# Antibody recognition of a bacterial thioredoxin-like fold protein

The target is a thioredoxin-like fold domain-containing protein from bacteria.

Target sequence: MLNIKILGSGCANCKRLEALARKVVGELGLEAEFEKVTDMNEIMKWPILSTPGLVVNGKVVSYGRIPSEAEIAGWLKSAS

Starting antibody Fv, with heavy (HC) and light (LC) chains each numbered sequentially: VH: QVQLVQSGAEVKKPGASVKVSCKASGYTFTRGNIHWVRQAPGQGLEWMGRIIPAIDLTKYAPRLQDRVTMTRDTSTSTVYMELSSLRSEDTAVYYCARSYTIEDDPSYPGDYWGQGTTVTVSS VL: DVVMTQSPLSLPVTLGQPASISCKSSQSLQLSSGHSFLNWFQQRPGQSPRRLIYKASNRASGVPDRFSGSGSGTDFTLKISRVEAEDVGVYYCMQNAQLPYTFGQGTRLEIK

In silico complex, binder last:
Amino acid sequence: MLNIKILGSGCANCKRLEALARKVVGELGLEAEFEKVTDMNEIMKWPILSTPGLVVNGKVVSYGRIPSEAEIAGWLKSAS
Amino acid sequence: QVQLVQSGAEVKKPGASVKVSCKASGYTFTRGNIHWVRQAPGQGLEWMGRIIPAIDLTKYAPRLQDRVTMTRDTSTSTVYMELSSLRSEDTAVYYCARSYTIEDDPSYPGDYWGQGTTVTVSS
Amino acid sequence: DVVMTQSPLSLPVTLGQPASISCKSSQSLQLSSGHSFLNWFQQRPGQSPRRLIYKASNRASGVPDRFSGSGSGTDFTLKISRVEAEDVGVYYCMQNAQLPYTFGQGTRLEIK
Repeated sequence: MLNIKILGSGCANCKRLEALARKVVGELGLEAEFEKVTDMNEIMKWPILSTPGLVVNGKVVSYGRIPSEAEIAGWLKSAS
Repeated sequence: QVQLVQSGAEVKKPGASVKVSCKASGYTFTRGNIHWVRQAPGQGLEWMGRIIPAIDLTKYAPRLQDRVTMTRDTSTSTVYMELSSLRSEDTAVYYCARSYTIEDDPSYPGDYWGQGTTVTVSS
Repeated sequence: DVVMTQSPLSLPVTLGQPASISCKSSQSLQLSSGHSFLNWFQQRPGQSPRRLIYKASNRASGVPDRFSGSGSGTDFTLKISRVEAEDVGVYYCMQNAQLPYTFGQGTRLEIK
């Protein structure tokens, strides 16, 4: 079971990142659960300089931007 | 509606190989994992492995990894499980199953299982 | 590998009475979300297995509400509030927290 966290307060970019990650999970046929981490105290525990953050199985793979579908696919394949 | 249809029963001698097919229909083939589970007569369920058809990525149970191969053919929406160097303890019903892609989404259909394929290994 | 241990292995029950099945894992099935990735399957005689419960306590679609799951971490329970004739079969717990996925030994439920 993959665990995927979206770190952010629910801004437009955070929603866009979540939608993109869910799209890639569906396209690759992966088994995953998603978490939205919106509490700033919890977000601050992660080593990111800005939101949105993408965390795969406890590892920060991206922050402060919207990655491409190909980048997300690569990180999810490596964690599968 | 989702269906998984498996190939017919097989009788094999020790040392041979068997290849069981699982044809998927009713969904986009590349949007789901296929798992293989076997059950020896009067015994419980044993997970054998899983294939991710979209990326041809496999994981096998450690006990079987030297003897099992899972492949797929996207043009026919079919997954194959091949078990080599057969022994009498490999006599079982072999199931393919499609799992959810996102476990926390209650709108996803339930699991879908093939009808099972009986493989008998006799000396 | 995560070892799944069920008890009892045989469960004779009177129709209309409750039934309870225990499953213990050798490792925590809880991920960082706080959810425990423990499933319960039913296999009726001559049929393919059917998922009843996922994430320890969630009923799969079409599963009657007399089935309930509970527990977290390493200790889990499946309960049937009132056993019906169609509940005869073998019940398996299974973990999908980590690969390889592993099943319990099964609990055979029968009407006495």

All structures and effects on binding here are computed predictions, not measurements.

## The HC loops facing target residues 26 to 31

If the binder undergoes HC Arg31Tyr, its complex with the target is predicted to form less readily. In the starting design, this CDR-H1 arginine grazes target Gly26, Glu27 and Gly29. The mutant cannot be placed reliably on the target, so its contacts are unknown, but losing a positive charge near Glu27 is a plausible cost.

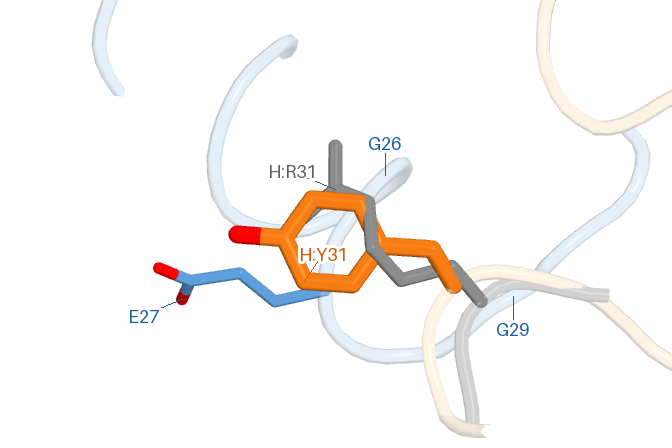
HC Arg31Tyr, with the old side chain in gray, the new one in orange, and target Gly26, Glu27 and Gly29 in blue. Only one of the repeated predictions is pictured each time, with dashes for its possible hydrogen bonds; the discussion ignores those that don't recur across predictions.

If HC Thr30Phe/Arg31Gln goes ahead, the running best, still the starting design, is expected to be by far the better binder. HC Thr30 lightly touches target Glu27, Leu28 and Gly29. The mutant puts a bulky ring there and removes the neighboring charge. It has no dependable modelled arrangement, and either edit could be responsible.

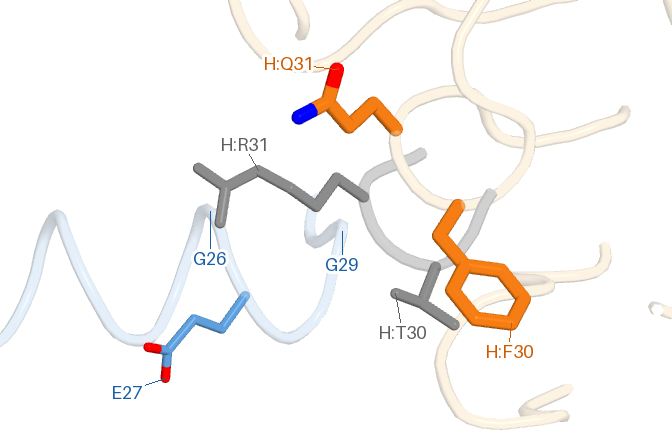
HC Thr30Phe/Arg31Gln beside target Gly26, Glu27 and Gly29.

For HC Asn33Trp/Leu57Thr, the predicted direction of binding is steeply downward. HC Asn33 skims target Gly29, Leu30 and Glu31, while HC Leu57 in CDR-H2 rests against target Ser80. The mutant's position is uncertain. Tryptophan may be too large for its site, threonine may be too short to replace leucine, or both.

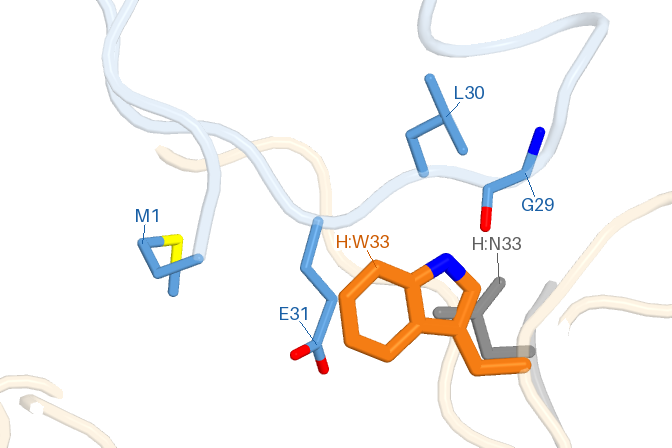
HC Asn33Trp with target Met1, Gly29, Leu30 and Glu31.

## Around target Glu31 and Leu30

In the LC Tyr101Arg mutant, the binder's modelled hold on the target is stronger. The CDR-L3 tyrosine makes a hydrogen bond to Glu31, on a target strand, and arginine replaces it with a salt bridge. The gain probably comes from offering the carboxylate an opposite charge as well as hydrogen-bond donors. The edit is carried forward.

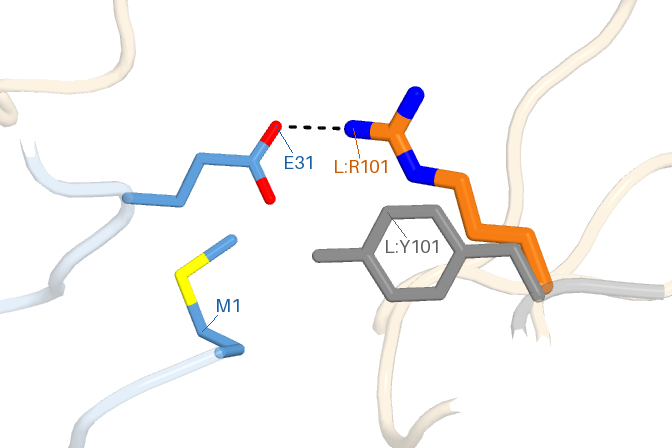
LC Tyr101Arg with target Met1 and Glu31.

If HC Ile52Tyr is tested, it is predicted to come out far behind the new running best. This CDR-H2 isoleucine lies against Leu30 in a target loop, a natural pairing of aliphatic residues. With tyrosine, no clear binding mode emerges, which suggests that its long, rigid ring fits the space poorly.

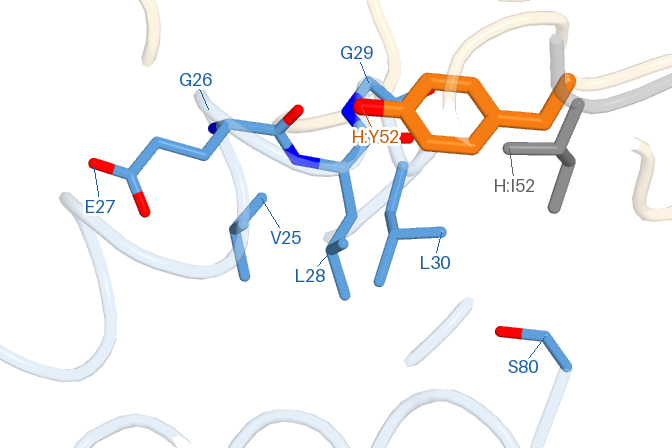
HC Ile52Tyr laid onto the earlier design's pose, with target Val25 through Leu30 and Ser80.

## The LC loops at the target's amino terminus

With LC Leu31Met/Asn96Ile, the complex is expected to form less readily. In CDR-L1, methionine keeps the leucine's contact with target Met1 and also reaches target Asn3. In CDR-L3, isoleucine settles against Met1, which the asparagine only brushes. However, LC His35 loses its hydrogen bond to target Glu33, and the extra packing may not repay that loss.

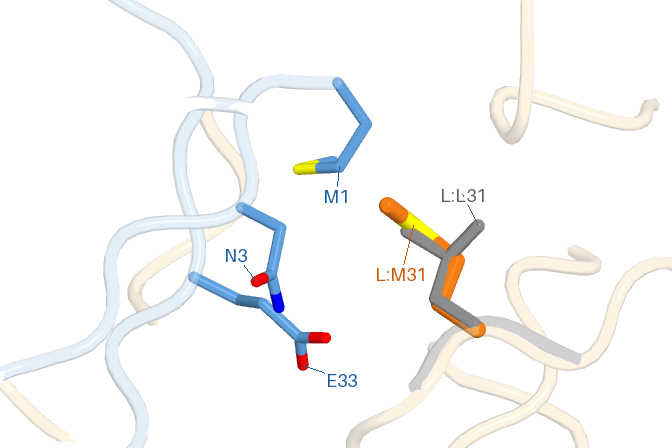
LC Leu31Met with target Met1, Asn3 and Glu33.

## CDR-H1 and CDR-H3

If HC Arg31Leu/Tyr108Phe goes ahead, the running best is predicted to remain much the better binder. HC Arg31 now sits against Gly26 and Glu27 on a target helix, whereas leucine only grazes these and Gly29. Neither aromatic residue at HC position 108 contacts the target consistently. The lost arginine is the more visible explanation, although the tyrosine hydroxyl could matter within the antibody.

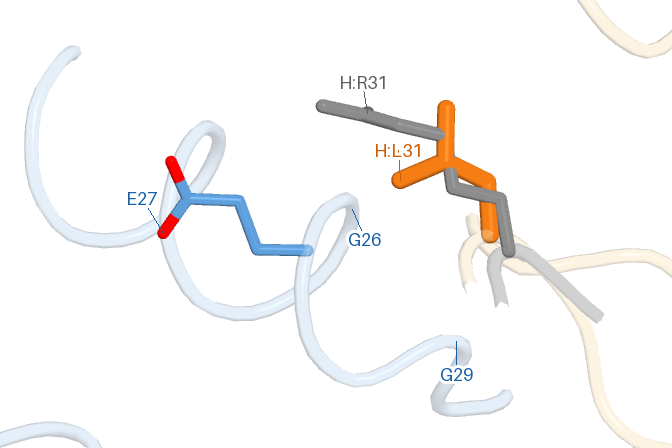
HC Arg31Leu with target Gly26, Glu27 and Gly29.

For HC His35Asp/Thr101Glu, computed binding moves sharply downward. In the running best, HC His35 hydrogen-bonds to target Glu31, and HC Thr101 leans on that glutamate while bonding to the backbone of target Ala32. The mutant yields no trustworthy complex. Both edits bring negative charge toward Glu31, so repulsion is a likely cause.

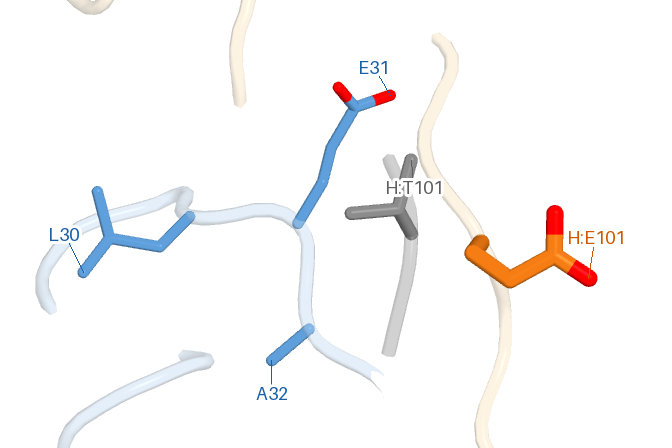
HC Thr101Glu with target Leu30, Glu31 and Ala32.

In the HC Asn33Ala/Pro106Thr mutant, the predicted hold on the target is stronger. Of the asparagine's faint contacts with target Gly29, Leu30 and Glu31, alanine keeps only the first. HC position 106 has no consistent target partner before or after, and HC Arg31 stops packing against target Glu27. These contacts do not explain the gain, which might reflect less crowding or a freer CDR-H3 backbone. Both edits join the running best.

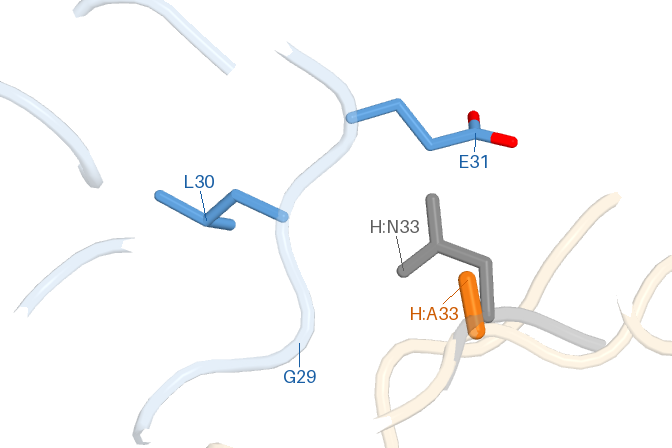
HC Asn33Ala with target Gly29, Leu30 and Glu31.

## The target's Gly29 loop and adjoining strand

If HC Ile52Asn is tested, it is expected to fall far behind the running best. Isoleucine covers target Gly29 and Leu30, while asparagine instead hydrogen-bonds to the Gly29 backbone. Elsewhere, HC Ile55 gains contact with target Leu28, and LC Ala97 loses its backbone hydrogen bond to target Met1. Together with the tyrosine result, this suggests that HC position 52 needs a nonpolar side chain of moderate size.

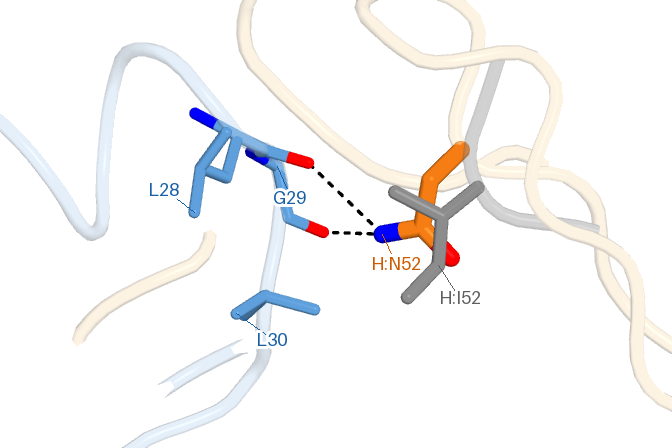
HC Ile52Asn with target Leu28, Gly29 and Leu30.

If the binder undergoes HC Arg31Leu/LC Ser33Tyr, the complex is predicted to form much less readily. The arginine rests on target Gly26, and the CDR-L1 serine hydrogen-bonds to target Glu33. Tyrosine also has a hydroxyl, but carries it much farther from the backbone and may overshoot. The mutant's placement is unresolved, and the two effects cannot be separated.

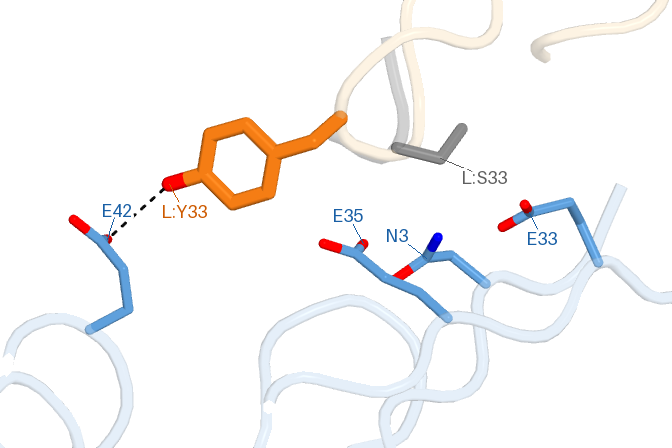
LC Ser33Tyr with target Asn3, Glu33, Glu35 and Glu42.

If HC Ser99Arg/Thr101Tyr goes ahead, the running best is expected to stay the better binder. In CDR-H3, the serine's hydrogen bond to target Glu31 gives way to glancing arginine contacts with target Met1 and Glu31. The threonine lies along target Gly29 and Leu30 and pairs backbone to backbone with Ala32, whereas tyrosine rests on Met1. HC Glu103, LC Leu31 and LC Ala97 all lose their contacts with that methionine. An arginine near Glu31 does not guarantee a salt bridge, and the added bulk appears to rearrange the interface.

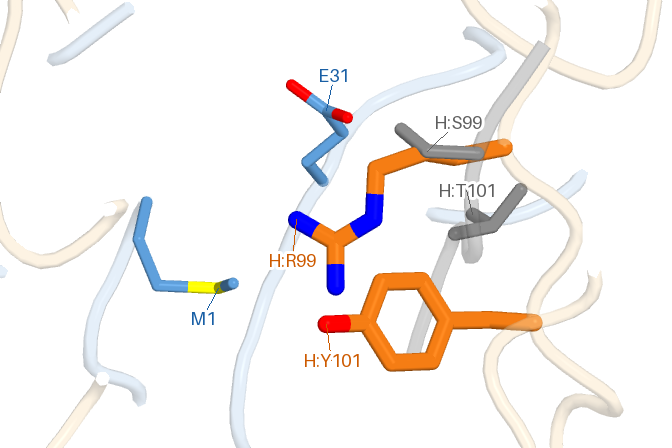
HC Ser99Arg/Thr101Tyr with target Met1 and Glu31, the old binder laid onto the new pose.

For HC Arg31Leu/Leu57Ile, the predicted direction of binding is strongly downward. At HC position 31, packing shifts from target Gly26 to Glu27. At HC position 57, isoleucine gives up target Ser80 and only brushes Lys77. The backbone bond between LC Ala97 and target Met1 also disappears. Every mutant containing HC Arg31Leu fares much worse, which casts suspicion on that edit, though none isolates it.

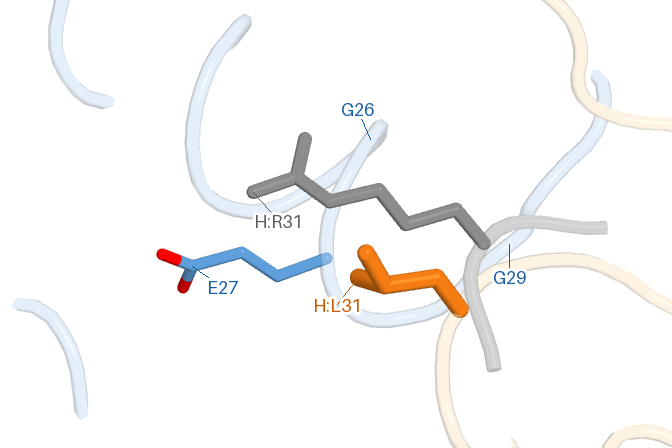
HC Arg31Leu beside target Gly26, Glu27 and Gly29.

In the HC Ala33Ser mutant, the modelled hold on the target is essentially unchanged. Alanine just reaches target Gly29, while serine donates a hydrogen bond to target Glu31. That glutamate already has partners, and another bond may only offset the cost of taking the hydroxyl out of water. The running best keeps alanine.

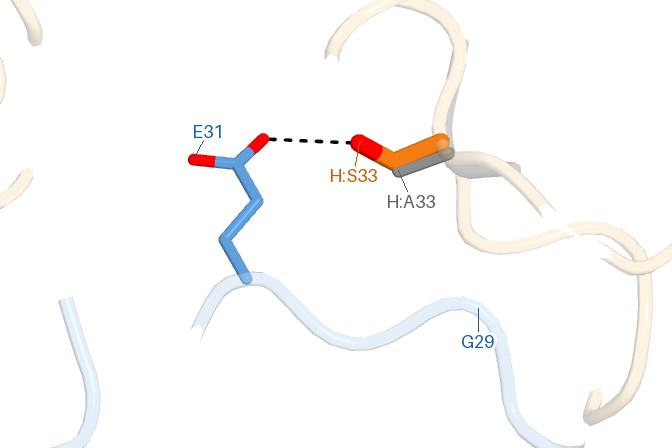
HC Ala33Ser with target Gly29 and Glu31.

## CDR-H3 and CDR-H2 beside the target helices

If HC Ile102Thr/LC Ala97Val is tested, it is predicted to come out ahead of the running best. The isoleucine nestles against target Val25 and Phe34, while threonine has no lasting target contact. In CDR-L3, the alanine's backbone bond to target Met1 becomes a light touch with valine. HC Thr101 trades its packing against target Gly29 and Leu30, and its bond to Ala32, for a hydrogen bond to the Leu30 backbone. LC Ser32 gains a hydrogen bond to target Glu35. The edited residues' own contacts do not account for the improvement, which may come from a reseating of the binder. Both edits are carried forward.

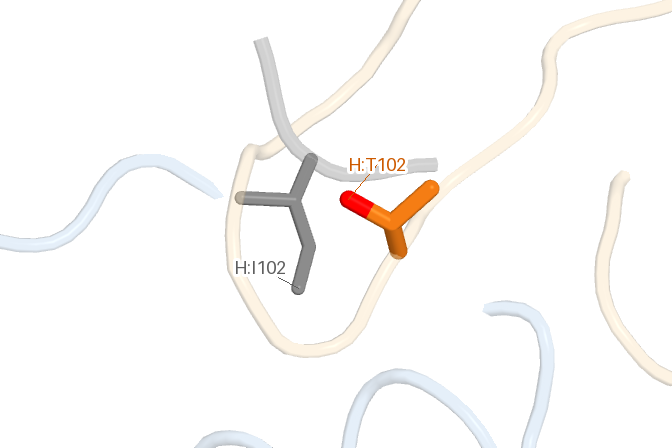
HC Ile102Thr, the old binder laid onto the new pose, with no target residue near enough to be drawn.

With HC Ile55Met/Glu103Gln, the complex is expected to form less readily. Methionine keeps the isoleucine's contact with target Lys77 and adds Leu28 and Leu30. The glutamine's backbone hydrogen-bonds to target Arg22, which the glutamate only skirts, and the LC Ser33 backbone gains a bond to target Glu35. These additions leave the decline unexplained. Ordering a flexible methionine or losing negative charge near Arg22 might outweigh them. Neither edit is kept.

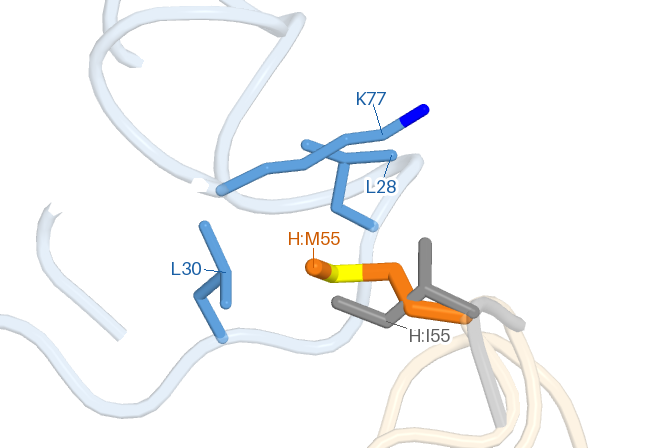
HC Ile55Met with target Leu28, Leu30 and Lys77.

## The whole interface

The best design overall carries HC Asn33Ala/Ile102Thr/Pro106Thr and LC Ala97Val/Tyr101Arg. It is predicted to bind far better than the starting design, with moderate confidence in the modelled interface.

Final sequence: VH: QVQLVQSGAEVKKPGASVKVSCKASGYTFTRGAIHWVRQAPGQGLEWMGRIIPAIDLTKYAPRLQDRVTMTRDTSTSTVYMELSSLRSEDTAVYYCARSYTTEDDTSYPGDYWGQGTTVTVSS VL: DVVMTQSPLSLPVTLGQPASISCKSSQSLQLSSGHSFLNWFQQRPGQSPRRLIYKASNRASGVPDRFSGSGSGTDFTLKISRVEAEDVGVYYCMQNVQLPRTFGQGTRLEIK

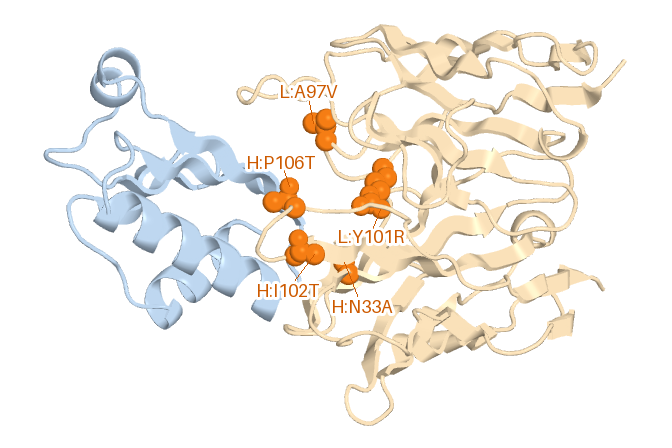
The final complex, with the target in pale blue, the binder in pale orange and side chains that differ from the start as orange spheres.

The predictions favor a binder that meets the target's acidic strand with hydrogen-bond donors and a well-placed positive charge. Target Glu31 takes hydrogen bonds from HC His35 and Ser99 and a salt bridge from LC Arg101, the only improvement traced to a single edit. Beside it, HC position 33 suits a small residue, with alanine and serine about equal. Farther along, LC Ser33 bonds to target Glu33, and LC Ser32 to target Lys5 and Glu35. LC Leu31, LC Phe37 and HC Thr106 pack around Glu33, with the phenylalanine also covering target Met1.

At the target's loops and helix ends, the predictions favor keeping HC Arg31 against Gly26 and an aliphatic CDR-H2 surface. HC Ile52, against target Gly29 and Leu30, has the clearest support, while HC Ala54, Ile55 and Leu57 meet target Leu28, Lys77 and Ser80, respectively.

The predictions argue against replacing HC Arg31 or putting an aromatic or polar residue at HC position 52. Less certainly, because the edits come in pairs, they disfavor acidic residues near target Glu31 and bulky ones at HC positions 30, 33, 99 and 101 or LC position 33. Extra contacts alone are a poor guide to predicted binding, so each edit is best judged by what it does across the whole interface.